# Fitting a helical minibinder to a coral cystatin

How can a pair of helices cover exposed nonpolar side chains while satisfying the polar groups scattered among them? That was the problem posed by the cystatin-B-like protein of Xenia sp. Carnegie-2017. Its site mixed nonpolar F38, P40, L65, M67 and L87 with amides such as Q43, N44, N63 and Q84, and with charged E88 and K117.

Target sequence: MHLKLFLVCSILSFATGNVFRNIERANIPGGLGPLQKFNPLIQNLINQVRLDAESEAGHKFDNYLAMSYKSQIVGGTNYFVKVQIGLEKYVHLKVFVPFPFAKLPPTLLRIQLNKKKDDPIEYF

Starting binder, 69 residues: QVTEEDLEEFEETLSQIASLLAQMKEAMEKGESEDSEEDIEELKEMYKVYKEVYQQHKAEYEEQKKRAQ

Here is the predicted structure of the unmutated complex.
Amino acid sequence: MHLKLFLVCSILSFATGNVFRNIERANIPGGLGPLQKFNPLIQNLINQVRLDAESEAGHKFDNYLAMSYKSQIVGGTNYFVKVQIGLEKYVHLKVFVPFPFAKLPPTLLRIQLNKKKDDPIEYF
Amino acid sequence: QVTEEDLEEFEETLSQIASLLAQMKEAMEKGESEDSEEDIEELKEMYKVYKEVYQQHKAEYEEQKKRAQ
Repeated sequence: MHLKLFLVCSILSFATGNVFRNIERANIPGGLGPLQKFNPLIQNLINQVRLDAESEAGHKFDNYLAMSYKSQIVGGTNYFVKVQIGLEKYVHLKVFVPFPFAKLPPTLLRIQLNKKKDDPIEYF
Repeated sequence: QVTEEDLEEFEETLSQIASLLAQMKEAMEKGESEDSEEDIEELKEMYKVYKEVYQQHKAEYEEQKKRAQ
């Protein structure tokens, strides 16, 4: 598994005292976490399910960039990722990542097609 | 351990960000885009962040190679 320990960068801002103190509360099991910006670790994650996403969409994507995401803790983590697949073309992916000790790859659970840049990431 | 495949993935990602920036600027110039200067700046920041991480990984990869000789 190439998935390394995330991610910490946004949590450091919390330590400077000018941001939300309780980002961890937003990741309550079963609850959808806060919106987070692009992250190279999330890009690596969705790269592992690109072929599945293209298969579900029925075509190859010209681009494949994780622009933002939300997470949900569920015996592992569900990531809901806004992916830019071309100029003004987006999809949202639901990707399950088991806990690291399971040593299993990410799984694409669902895809939402024909999304717009400003469509909010919602539970699905 | 950083692999050549890891570096190639970063290089491809950087290329896609650059390609999107070029396309977005062209569309905005022609008045054919809903994107804003904020959107341009977001992609530029994304490129900068990914390039910094890429260079860190590349340095790690080269150090790994040096130790293997």

All structures and binding outcomes here were computed, and none was measured. Each trial modified the template, meaning the best design so far, which changed only when a variant outranked it. Below, target residues are labelled as such, and all others belong to the binder.

## Trial 1: D6→P, T13→I, Q16→F

These helix 1 substitutions were predicted to compromise affinity severely. No reliable complex emerged. Q16 had hydrogen-bonded to the backbone of target Y64, which a phenylalanine side chain cannot do. D6 and T13 had offered little contact, but proline may have disturbed the helix.

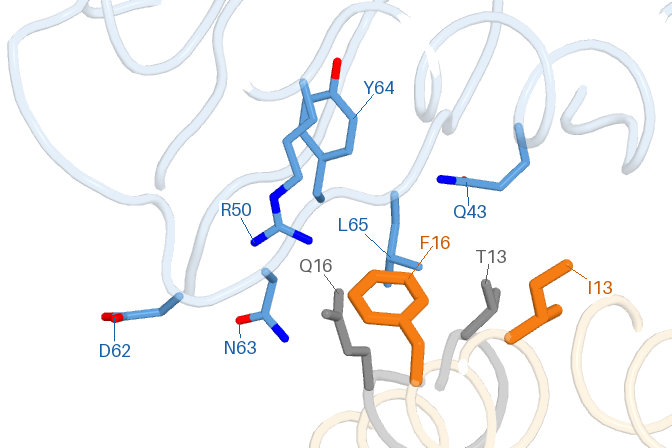
Q16→F and T13→I, laid onto the earlier pose near target Q43, Y64 and L65, with old side chains gray, new ones orange and target residues blue. Each close-up shows one of several predicted models, with close polar atoms joined by dashes; a bond that most other predictions lack is treated as absent in the text.

## Trial 2: M24→Y

Introduced into helix 1, M24→Y was a predicted improvement for binding. Methionine had only grazed target L87, whereas tyrosine packed against it and hydrogen-bonded to target Q84. A ring tipped with a hydroxyl apparently suited this mixed patch, even though D35 lost its salt bridge to target K117. The variant became the template.

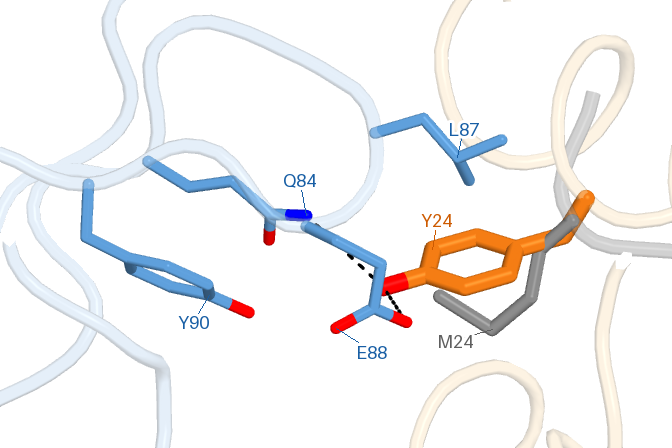
M24→Y beside target Q84, L87 and E88.

## Trial 3: Q1→S

The calculations placed Q1→S level with the template. Neither side chain at this terminal loop position held a steady contact with the target, and the substitution was not kept.

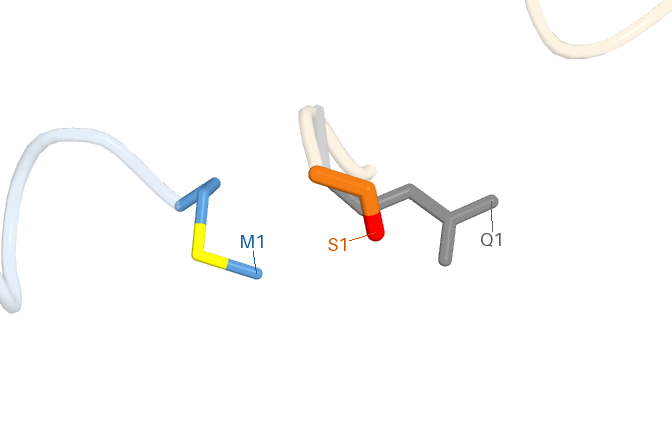
Q1→S near target M1.

## Trial 4: V49→F, V53→M, H57→D

These helix 2 substitutions were predicted to spare affinity. F49 kept valine's contact with target F38 and, like M53, packed against target P40, while position 57 stayed clear. Y50, however, lost packing with target F38 and Q43, perhaps cancelling the gains. The template stood.

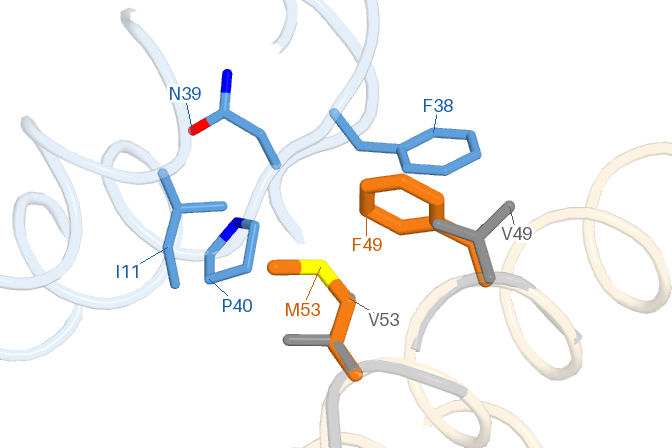
V49→F and V53→M near target F38 and P40, with the old binder laid onto the new pose.

## Trial 5: T13→Y, L20→T, E45→Q

Together, these were a major setback for predicted binding. The variant found no dependable placement. In helix 1, L20 had lain across target N63, L65, Q84 and G86, a span that threonine may be too short to cover. Tyrosine might also have crowded target Q43, where T13 had rested. E45, in helix 2, had been peripheral.

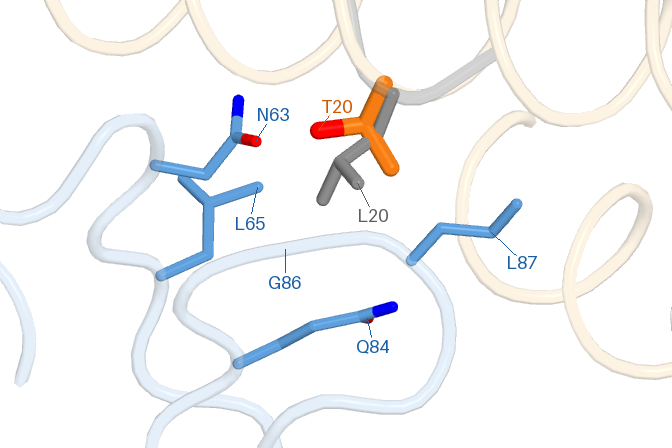
L20→T, laid onto the earlier pose near target N63, L65, Q84 and G86.

## Trial 6: Q23→F, M46→L, Y50→L

Modelling placed this trio far below the template. Its position on the target was uncertain. In helix 2, flexible M46 had fitted among target F38, L65 and M67, while Y50 had covered target F38 and P40 and hydrogen-bonded to the backbone of target N39. Q23, in helix 1, had bonded to target N63. None of the replacement side chains could form hydrogen bonds, a plausible cost.

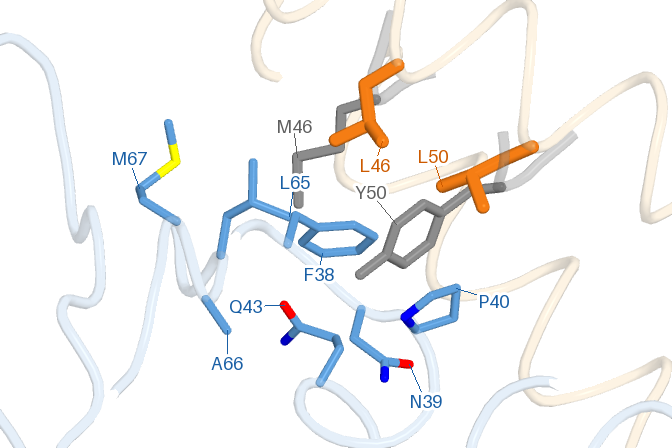
Y50→L and M46→L near target F38, N39, P40, L65 and M67.

## Trial 7: E9→A, I17→K, E45→S

This combination sharply compromised computed affinity. No convincing complex formed. In helix 1, alanine could not reproduce E9's hydrogen bonds to target N44 and N47, and lysine put a charge where I17 had met nonpolar target L65. Either may have mattered more than changing peripheral E45.

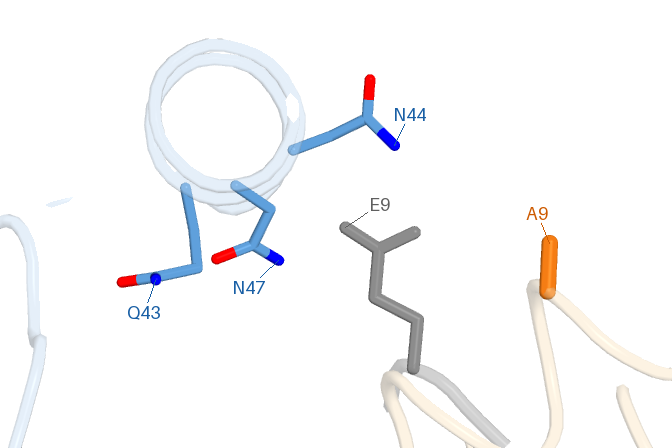
E9→A, laid onto the earlier pose near target Q43, N44 and N47.

## Trial 8: F10→I, L20→F, E45→D

In this binder, the set was a large predicted setback. Shrinking F10 in helix 1 removed its contact with target P40. F20 retained leucine's partners and D45 remained marginal, but Y50 lost its bond to the target N39 backbone. Both losses pointed tentatively to the loop leading into target P40.

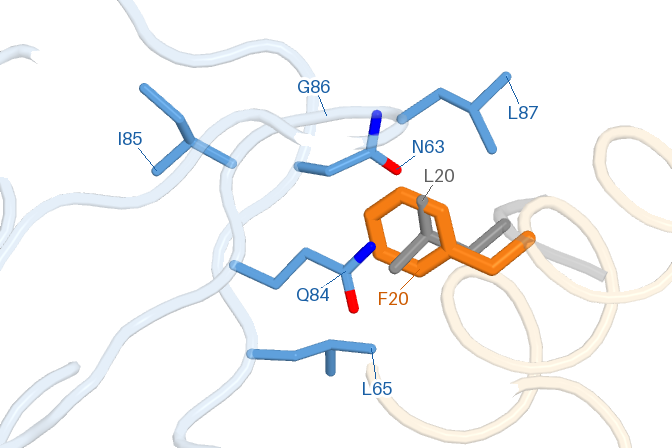
L20→F beside target N63, L65, Q84 and G86.

## Trial 9: E9→A, L43→R, V49→A

The prediction put these substitutions far below the template. The alanines gave up contacts with target N44 and N47 at position 9, and with target F38 at position 49. Arginine, replacing a marginal helix 2 leucine, formed a salt bridge with target E88, but the binder shifted and D39 lost its own with target K117. One new charge pair apparently could not repay these losses.

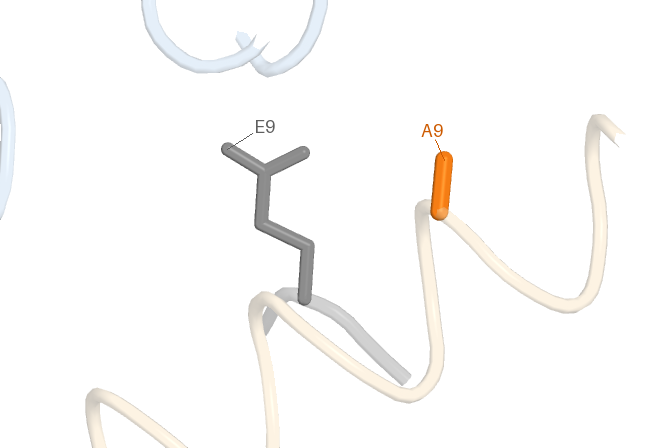
E9→A, with the old binder laid onto the new pose and no target residue near enough to draw.

## Trial 10: E42→W

The E42→W substitution in helix 2 left predicted affinity about unchanged. Glutamate had touched target M67. Tryptophan added packing with target K37 and F38 and a hydrogen bond to the target M67 backbone, but L20 lost contact with target L65. The extra contacts brought no net benefit, and the template stood.

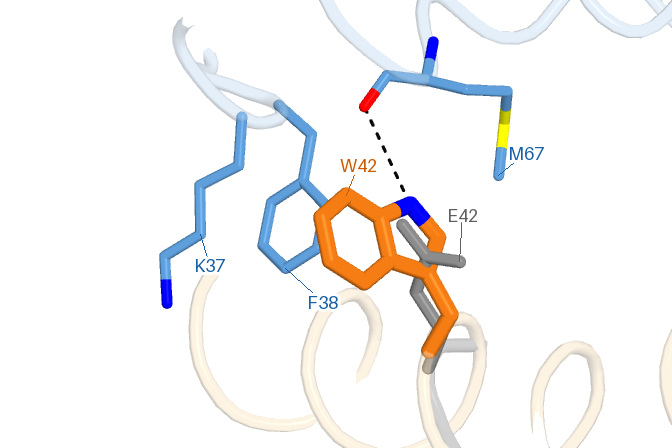
E42→W beside target K37, F38 and M67.

## Trial 11: E9→F, E12→D, T13→I

Introduced into helix 1, these were an improvement for modelled binding. F9 traded glutamate's hydrogen bonds for packing across target P40, Q43 and N44. A flat ring can lie against proline and amide groups, covering surface that alanine could not. I13 kept threonine's contact with target Q43, and position 12 made none. F9 was the likeliest contributor, though it was not tested alone. All three entered the template.

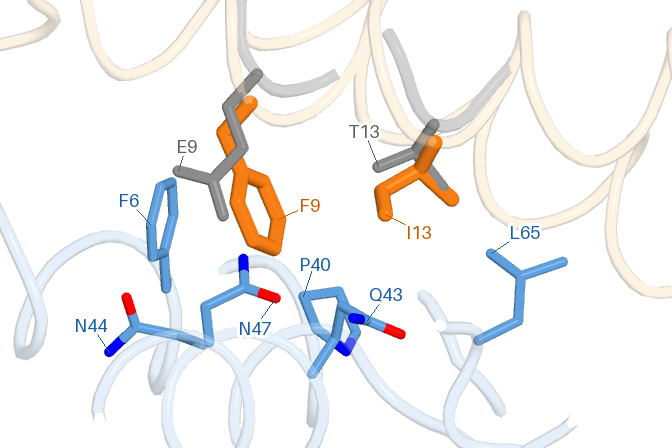
E9→F and T13→I near target P40, Q43 and N44, with the old binder laid onto the new pose.

## Trial 12: Q16→G, L20→Q, H57→I

Computation ranked this variant far below the template. It yielded no trustworthy pose. Glycine removed the side chain bonding to the target Y64 backbone and may have loosened helix 1, while glutamine made the packing position at 20 polar. In helix 2, H57 had touched target F6.

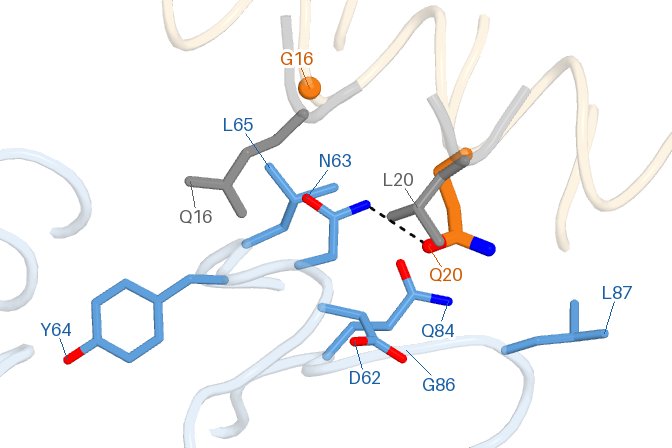
L20→Q and Q16→G near target N63, Y64, L65 and Q84.

## Trial 13: D6→I, L20→K, H57→I

These substitutions were predicted to compromise affinity heavily. K20 kept leucine's contacts, reached target L87 and hydrogen-bonded to target N63, while I6 and I57 lost touch with the target's N-terminal segment. The contacts did not explain so large a drop, though partly burying a lysine charge may have been costly.

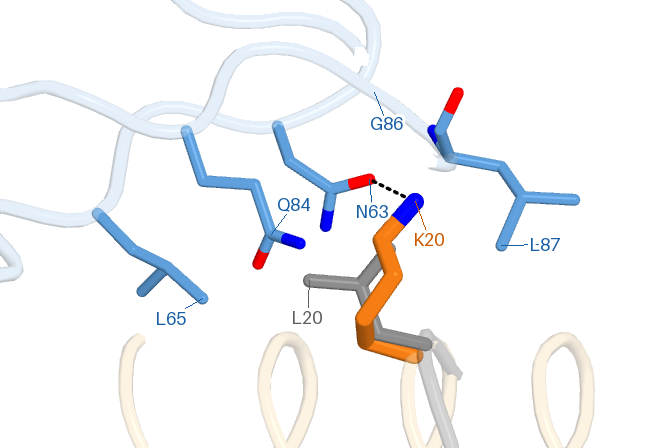
L20→K beside target N63, Q84, G86 and L87.

## Trial 14: Q1→Y, Q16→E, L43→F

This set was a severe setback for expected binding. The binder could not be placed reliably. Glutamate resembles Q16 in shape but lacks its hydrogen-bond donor, possibly needed at the target Y64 backbone. Alternatively, F43 may have crowded target M67 and Q84, which leucine had only brushed. Q1 had bonded to target H2 through its backbone, which tyrosine retains.

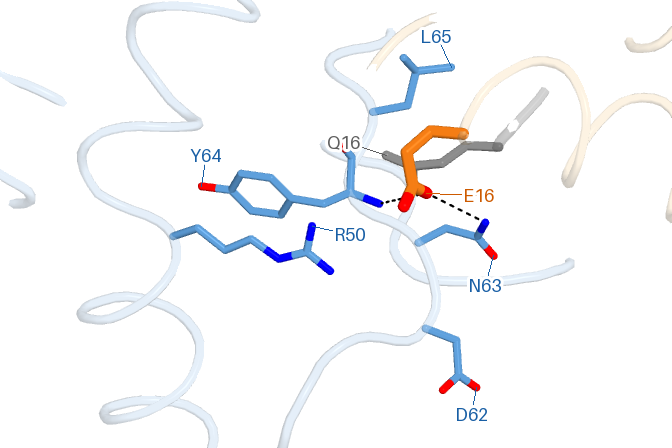
Q16→E near target D62, N63, Y64 and L65.

## Trial 15: Y24→M, L43→P, Q56→E

Modelling put this combination far below the template. No credible arrangement appeared. Restoring methionine removed the ring that lay against target L87 and E88, and its bond to target Q84. Yet the starting design had docked with methionine, so proline within helix 2 was the stronger suspect. Q56, farther along that helix, had made no lasting contact.

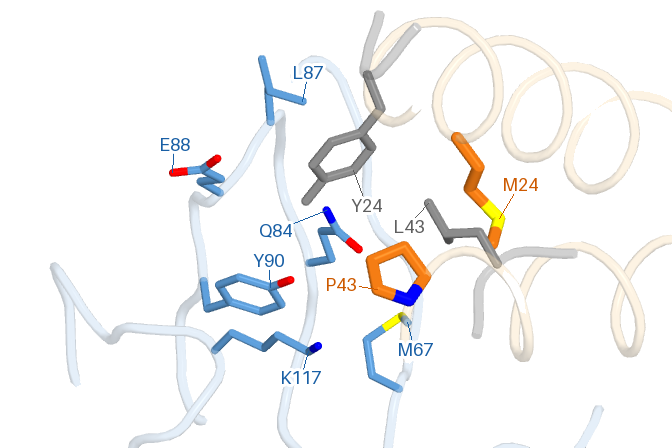
Y24→M and L43→P, laid onto the earlier pose near target M67, Q84, L87 and E88.

## Trial 16: Y50→I

The Y50→I substitution compromised predicted affinity. Isoleucine still touched target F38, but lost target P40 and the hydrogen bond to the target N39 backbone, and the binder shifted. This single change suggested that nonpolar bulk could not replace tyrosine's ring and hydroxyl together.

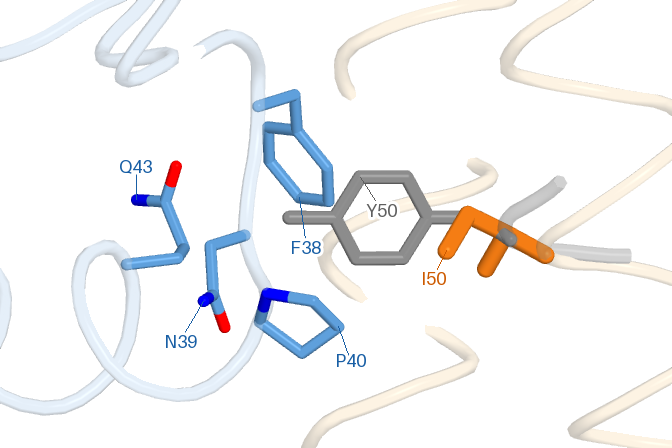
Y50→I beside target F38, N39 and P40.

## Trial 17: A27→K, D39→S, V49→F

Introduced together, these were a predicted improvement. In helix 2, F49 extended valine's packing from target F38 to target P40. S39 still touched target K117, giving up a salt bridge but also an unfavorable approach to acidic target E88. K27, in helix 1, only skimmed target L87 and E88, while L20 and Q23 gained packing on target L87 and Y24 lost its bond to target Q84. V49→F had been part of a neutral set in trial 4, so it could not claim the credit alone. All three were carried forward.

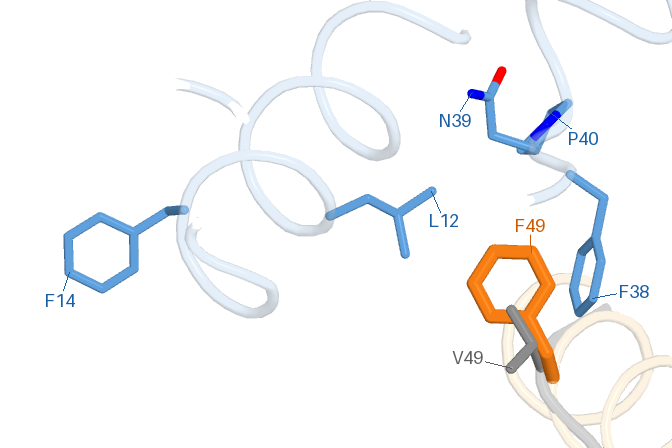
V49→F beside target F38, N39 and P40.

## Trial 18: F9→I, F49→L, Y50→L

The calculations placed this variant far below the template. I9 retained only target N44, L49 lost target F38 and P40, and L50 kept only target F38, without the backbone hydrogen bond. All three positions had withdrawn from target P40, suggesting that branched side chains covered it less well than rings. The template stood.

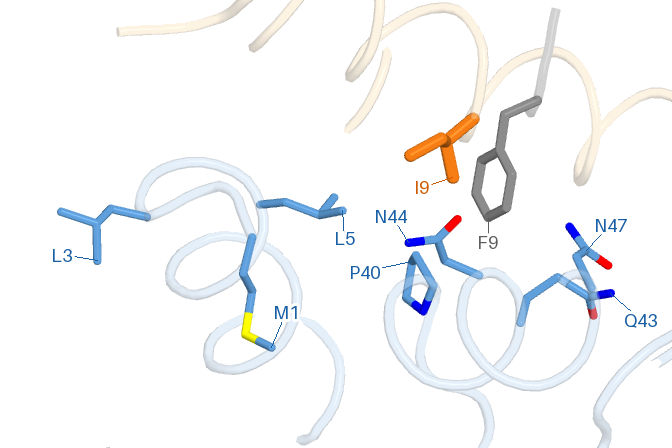
F9→I near target P40, Q43 and N44.

## The resulting design

The best design came from trial 17 and carried E9→F, E12→D, T13→I, M24→Y, A27→K, D39→S and V49→F. It ranked far above the start, with a confidently predicted interface.

Final sequence: QVTEEDLEFFEDILSQIASLLAQYKEKMEKGESEDSEESIEELKEMYKFYKEVYQQHKAEYEEQKKRAQ

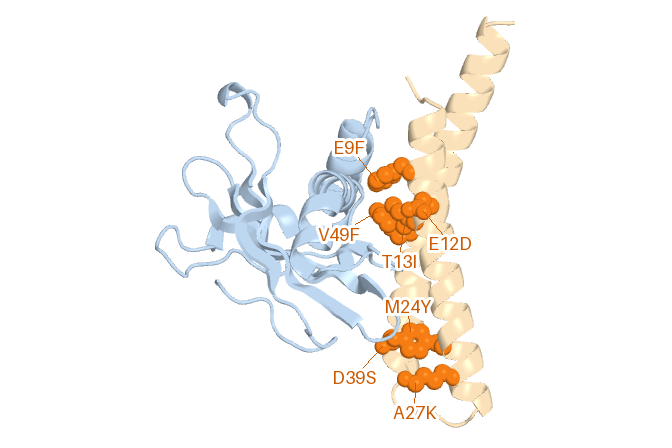
The whole final complex, with the target pale blue, the binder pale orange and side chains that differ from the start as orange spheres.

## What this target wants

The predictions favored aromatic side chains at binder positions 9, 10, 49 and 50 around target P40, with tyrosine at 50 also bonding to the target N39 backbone. They favored a second tyrosine at 24, against target L87 and E88. Between these patches, the best design kept flexible M46 on target F38, L65 and M67, the Q16 amide at the target Y64 backbone, and uncharged, medium-sized L20 across target N63, Q84 and G86. At the rim, its acidic side chains paired with target K37 and K117.

The predictions disfavored replacing those rings with smaller side chains, altering Q16 or L20, and putting proline in a helix. Only the two tyrosines were supported by single substitutions, so the other preferences remained inferences from combined changes.